How can a small protein grip a surface that mixes nonpolar patches, charged side chains and the exposed backbone of a glycine-rich loop? This site on serine acetyltransferase, an enzyme of cysteine biosynthesis, poses that problem to an 81-residue minibinder.

Target sequence: MFARIREDIASVFERDPAARNTWEVLTCYPGLHAIWAHLISHWLWTHGLRWLARLNSNLARLITGIEIHPGARIGRRFFIDHGMGVVIGETAEIGDDVTLYQGVTLGGTSWNKGKRHPTLGNGVVVGAGAKVLGPFTVGDNARIGSNAVVVKEVPPGATAIGIPGRIVREQAPSEHVQNLAQRYGFDAYGLSKDMPDPVANAFSAMVEHIHKLDERVGQLCKAMHQLDARMPENGLPELDVPAEFGGEPDAPVAKGSEEHCEDGK

Starting binder: GIDEYVVLNYDASDVPEEELEDYAIAAAWLAHEANGYSIFDGKQYAFEVHFRMASGRIVPFEVMFRGIDLDVRRLDPPLRQ

The two are predicted to dock like this:
Amino acid sequence: MFARIREDIASVFERDPAARNTWEVLTCYPGLHAIWAHLISHWLWTHGLRWLARLNSNLARLITGIEIHPGARIGRRFFIDHGMGVVIGETAEIGDDVTLYQGVTLGGTSWNKGKRHPTLGNGVVVGAGAKVLGPFTVGDNARIGSNAVVVKEVPPGATAIGIPGRIVREQAPSEHVQNLAQRYGFDAYGLSKDMPDPVANAFSAMVEHIHKLDERVGQLCKAMHQLDARMPENGLPELDVPAEFGGEPDAPVAKGSEEHCEDGK
Amino acid sequence: GIDEYVVLNYDASDVPEEELEDYAIAAAWLAHEANGYSIFDGKQYAFEVHFRMASGRIVPFEVMFRGIDLDVRRLDPPLRQ
């Protein structure tokens, strides 16, 4: 009991840079309150006190905005970020180190009594507003995009996005996109821990626009070198690539790829 | 009783027939949210989802909500006129 509670508190400090001290975590994190209430509800449920288990779960939902059915089996270091509107069904199974964001539903596609809710593997991250529906497995370390509606199994390490959910099995986004995502504080797949969906969509569109502008600057630079080759050799102006297009703090920007005019063609 | 009953129509000419059930579940959930329905109000919602295939054939599904537990089935209607 105390080991679990200490472990849960420690995991909040690892996952939320806004966490300041233990008292704040104990009193102001409704995700933890819901999880700890569920430990009690699950114990009551498995010991035949089902009405009391349901009552405790309903009280926890009233206080936290998070509904966890007492029958759900939940692993260690489970983290619910923000949490409002999270619903976890009776037969759900959640591994260790799982993260759920607000508005996530772990629901079913059958009214039959048996296993009808998903199994989340270890280290799974489920984005805000996503619906995971059915008795399938989401493999270890898989990621489910915000607002996705996933109705089929997700392989370990895969990313599922869209409505209905589709597997992104290709390699990670390009290093360029990943560097931009890191610099601006969002996931390379457009997931954001702290952004509302409309803001996240606008930001992703701006990042894509910046990338297209960078490509067009490179094309313009090549065109200028072609004009330069047809003219007498004079002191033509050098093109400078603004640091914001090529700049990691430690990256050598003067020798960028196709954006650098010194290569020309 | 069913408290709300909604008919949805989609063009599915690009969708394999074996994937239609997944699309029906997803479409019903989106419509449930778009209509502002709640999973917490104790009401039962039903969605009849019609997919028009490239052949012109209609493939109907019924998706029913009971909270977060859906029930989906393909309808076996008489020939449409």

All structures here are computed, as is every judgment that an edit raises, lowers or preserves binding. The binder's first helix lies across the target's strands, while binder residues 68 to 70 follow the target loop around Gly108. Each variant is built on the running best and compared with it.

What does p.Leu79Val do in a loop near the binder's C-terminus? It is predicted to be neutral. Neither leucine nor the smaller valine makes lasting contact with the target, so the starting design remains the running best.

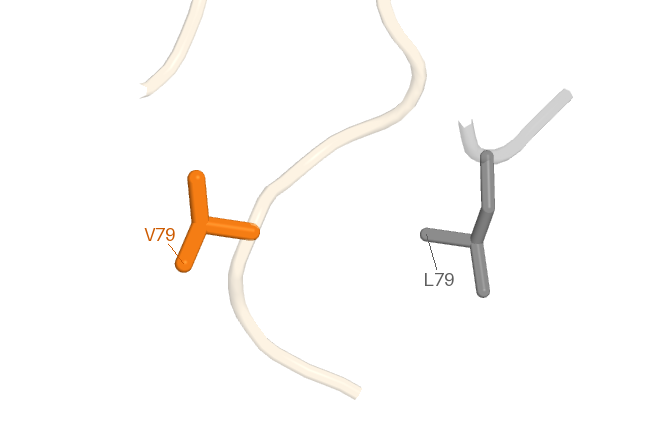
The p.Leu79Val site, with the old binder overlaid on the new pose and the old side chain gray, the new orange, and no target residue (blue in close-ups) near enough to draw. Here and below, any dashes link polar atoms that lie close in one sampled model; the text goes by what most predictions agree on, which may be fewer bonds.

How does the binder respond to p.Ile25Phe with p.Ile68Met? Predicted binding is sharply reduced, and the complex cannot be modelled reliably. Helical Ile25 rested against target Thr109 and Val151, while loop residue Ile68 met target Val87, Thr105 and Gly107. Both spots may suit a compact, branched side chain, but the edits' effects cannot be separated.

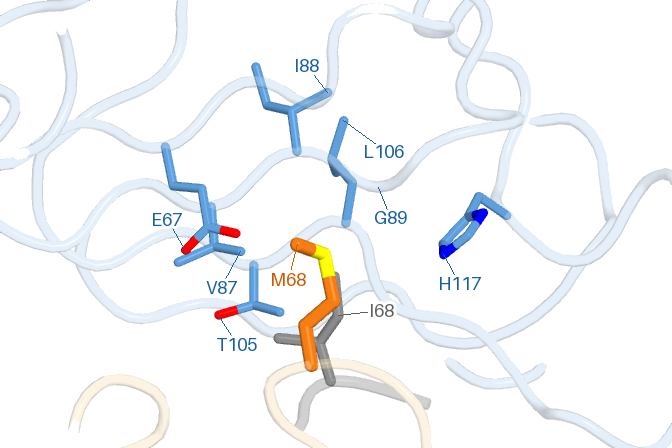
The p.Ile68Met edit amid target residues including Val87, Thr105 and His117.

What follows from the strand edits p.Gln44Ile and p.Asp71Asn? They are expected to enhance affinity, and both are carried forward. Binder Gln44 had no stable partner, whereas isoleucine grazes target Trp111. Asn71 lies against that ring as the aspartate did. A more nonpolar, less charged setting plausibly suits the indole, though neither edit can be credited alone.

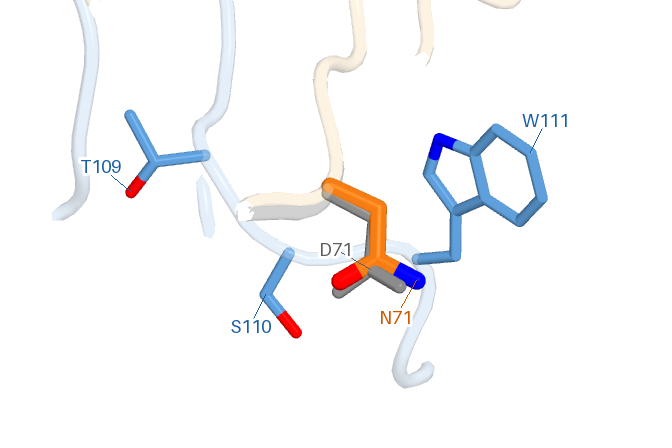
The p.Asp71Asn edit beside target Thr109, Ser110 and Trp111.

What happens when the first helix receives p.Asp22Leu and p.Ala26Phe? Predicted affinity is far lower, and no dependable binding arrangement emerges. Binder Asp22 formed a salt bridge with target Lys152, which leucine cannot do. Binder Ala26 sat against target Val149, Ile163 and Pro164, where a phenyl ring may be too large. Either edit could be responsible.

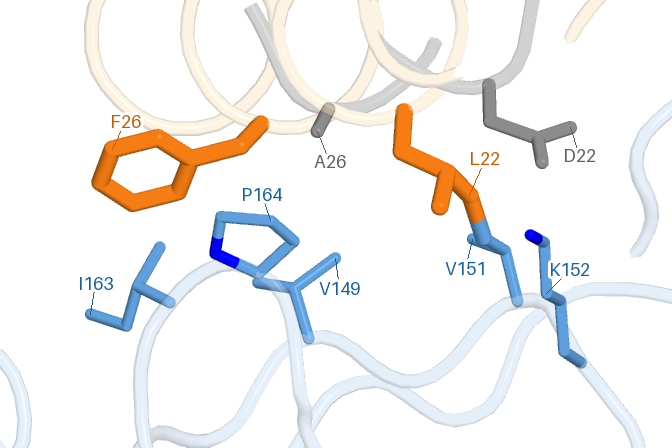
The p.Asp22Leu and p.Ala26Phe edits with target Val149, Val151, Lys152, Ile163 and Pro164.

How do p.Glu33Asn and p.Arg66Gln fare? The pair is predicted to be deleterious. In the helix, the shorter, neutral Asn33 gives up the glutamate's salt bridge to target Lys131. On the third strand, Gln66 still leans on target Trp111, and target Thr109 trades binder Ile25 for Leu70. The lost charge pair is a likely cause, though it is not isolated.

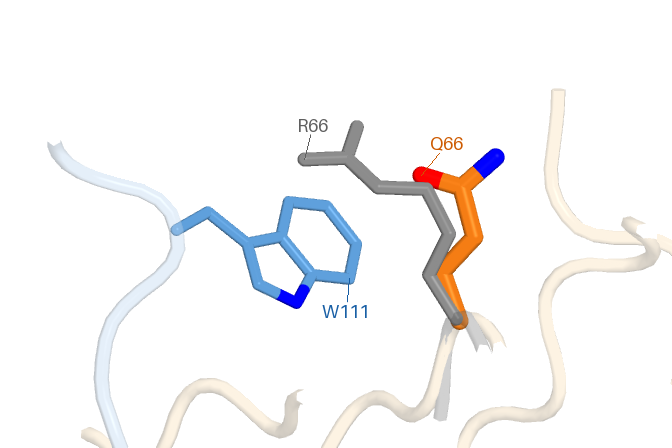
The p.Arg66Gln edit next to target Trp111.

And if those positions take p.Glu33Phe and p.Arg66Ser? This variant is predicted to diminish binding greatly, and the binder shifts on the target. Phe33 finds no lasting partner to replace target Lys131. Ser66 still touches target Trp111, now joined by binder Ile44. Both variants at these positions remove the salt bridge and an arginine that can lie along an aromatic ring, so either loss may matter.

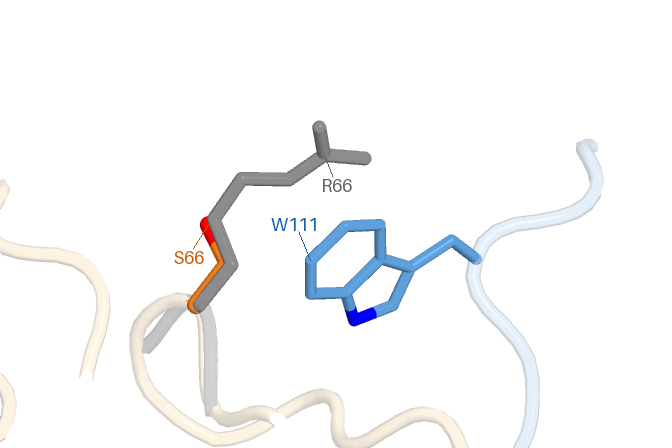
The p.Arg66Ser edit by target Trp111, with the old binder overlaid on the new pose.

What is the effect of p.Phe65Gln on the third strand? It is predicted to boost binding and joins the running best. Residue 65 only brushes target Trp111 before and after, so its own contacts explain little. Elsewhere, binder Ile44 settles against Trp111 and binder Asp22 reaches target Pro164, suggesting that the edit subtly adjusts how the binder sits.

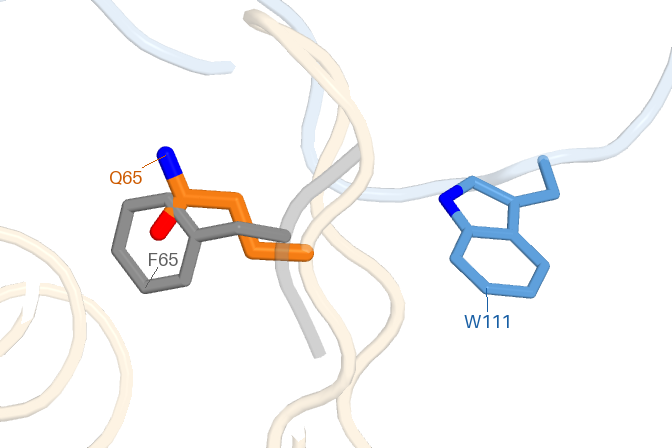
The p.Phe65Gln edit near target Trp111.

Where do the helix edits p.Glu18Gln and p.Asp22Ile lead? They are expected to reduce affinity. Binder residue 18 has no regular target partner in either form. Ile22 keeps the aspartate's contacts with target Val151 and Pro164 but loses Lys152 and the salt bridge. As with leucine earlier, a nonpolar side chain seems a poor trade for the carboxylate, although each came with another edit.

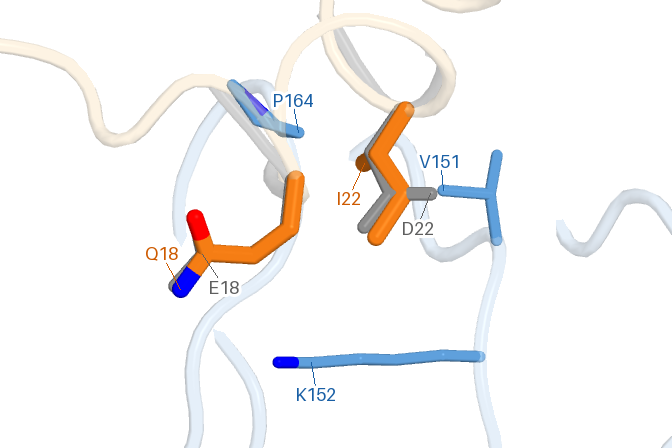
The p.Glu18Gln and p.Asp22Ile edits, with target Val151, Lys152 and Pro164.

What comes of p.Ile68Glu together with p.Asn71Asp? Predicted binding is reduced. Binder Glu68 keeps the backbone hydrogen bond to target Gly108, but exchanges target Thr105 for Gly89 and brings a negative charge close to target Glu67. That repulsion may outweigh a new hydrogen bond from binder Asp71 to the backbone of target Trp111. Restoring the aspartate also undoes part of an earlier favorable pair, so the cause stays uncertain.

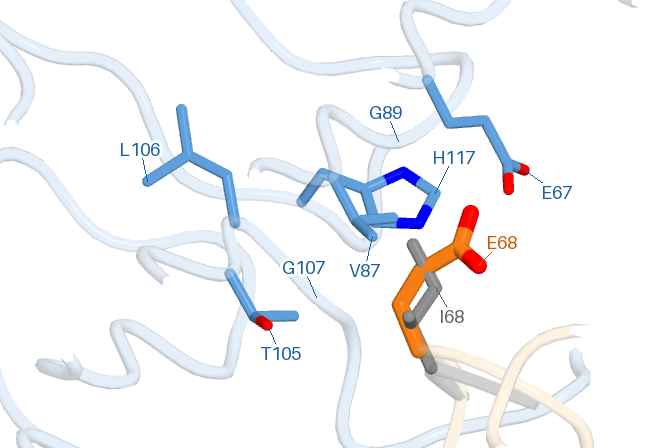
The p.Ile68Glu edit among target residues including Glu67, Val87, Gly89 and Thr105.

How does the helix respond to p.Tyr23Trp with p.Ala26Phe? Predicted affinity is much lower. Trp23 lies on target Pro164 as the tyrosine did, and Phe26 adds target Val151 and Ile163 to the alanine's partners. However, binder Asp22 no longer rests against target Lys152 or Pro164, and binder Ile25 leaves Val151. The extra bulk may push neighbors away, which would fit both variants containing Phe26.

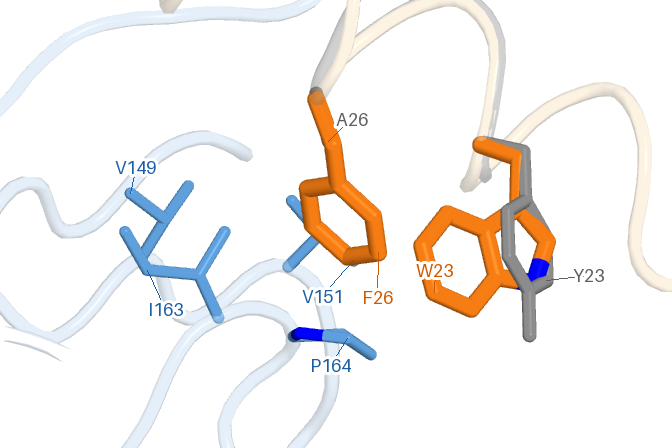
The p.Tyr23Trp and p.Ala26Phe edits by target Val149, Val151, Ile163 and Pro164, with the old binder overlaid on the new pose.

What about p.Val6Asn in the first strand and p.Pro77Glu in a loop? Together they are predicted to be beneficial, and both enter the running best. Neither position engages the target consistently, before or after, so contacts do not explain the gain. An effect on the binder's own fold or surface is possible.

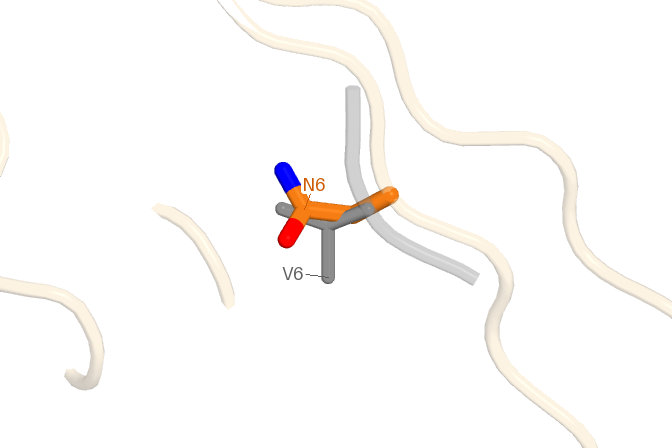
The p.Val6Asn edit, with no target residue near enough to draw.

What results from p.Arg66Trp and p.Asp69Trp on neighboring strands? They are expected to reduce affinity severely, leaving no trustworthy model of the complex. Binder Arg66 lay against target Trp111. Binder Asp69 made a salt bridge with target Arg116 and hydrogen bonds to His117 and the Gly108 backbone, while its own backbone bonded to Trp111. A bulky, uncharged indole probably cannot sustain that network, though the edit at 66 may contribute.

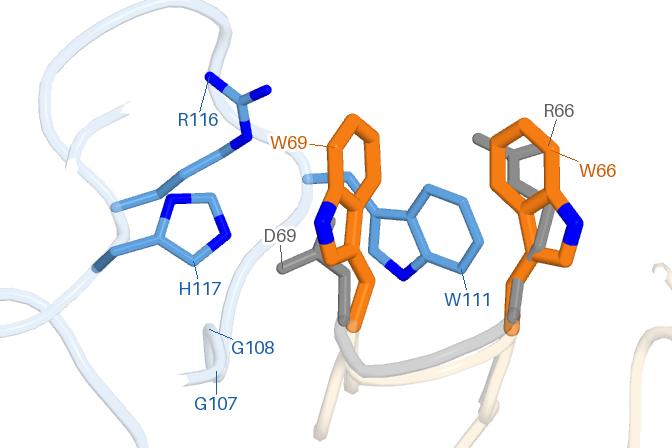
The p.Arg66Trp and p.Asp69Trp edits with target Gly107, Gly108, Trp111, Arg116 and His117.

How do p.Ile25Leu and p.Ala26Ser affect the helix's grip? Predicted binding is reduced. The target partners stay the same, Thr109 and Val151 for residue 25 and Val149 and Pro164 for residue 26, so they offer no direct explanation. Leucine's different branching may fit less well, or serine's hydroxyl may be costly to bury in nonpolar surroundings.

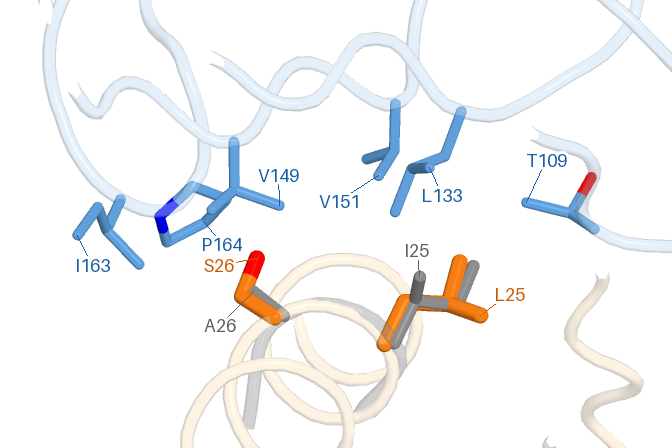
The p.Ile25Leu and p.Ala26Ser edits facing target residues including Thr109, Val149, Val151 and Pro164.

What does p.Ile25Tyr do on its own? It is predicted to be deleterious. Tyrosine meets the same target residues as isoleucine, Thr109 and Val151, so no lost partner accounts for the drop. Together with the phenylalanine and leucine variants, this suggests that isoleucine's shape matters here, although only tyrosine is tested alone.

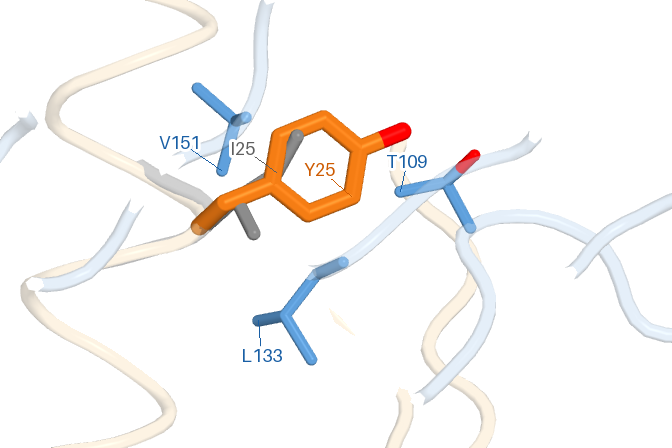
The p.Ile25Tyr edit beside target Thr109, Leu133 and Val151.

The best design overall carries p.Val6Asn, p.Gln44Ile, p.Phe65Gln, p.Asp71Asn and p.Pro77Glu. Its predicted binding is greatly improved over the start, and its interface is modelled with confidence.

Final binder: GIDEYNVLNYDASDVPEEELEDYAIAAAWLAHEANGYSIFDGKIYAFEVHFRMASGRIVPFEVMQRGIDLNVRRLDEPLRQ

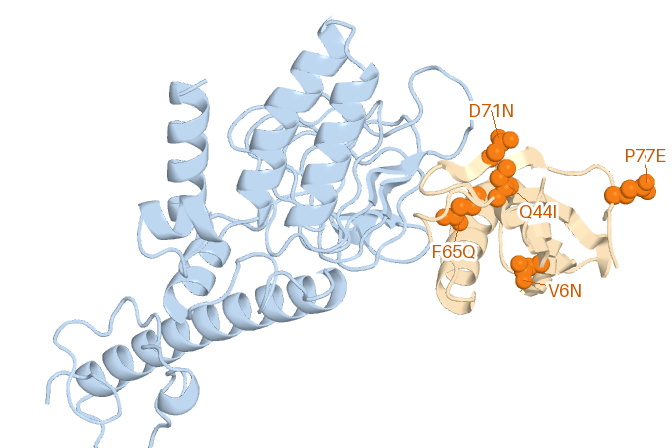
The final complex, with the target pale blue, the binder pale orange and side chains that differ from the start as orange spheres.

For this target, the predictions favor binder carboxylates at 22, 33 and 69, facing target Lys152, Lys131 and Arg116 respectively. They favor close-fitting nonpolar residues, with isoleucine at 25 and 68 and alanine at 26. Around target Trp111, the preferred set includes binder Ile44, Arg66 and Asn71, with glutamine preferred to phenylalanine at 65. Binder residues 68 to 70 hydrogen-bond to the target loop's backbone, and Tyr23, Trp29, Leu30, Phe40 and Met64 add packing, though their individual importance is untested. With the caution that most edits came in pairs, the predictions argue against removing the salt bridges, placing aromatic rings at 25, 26 or 69, and bringing a negative charge near target Glu67.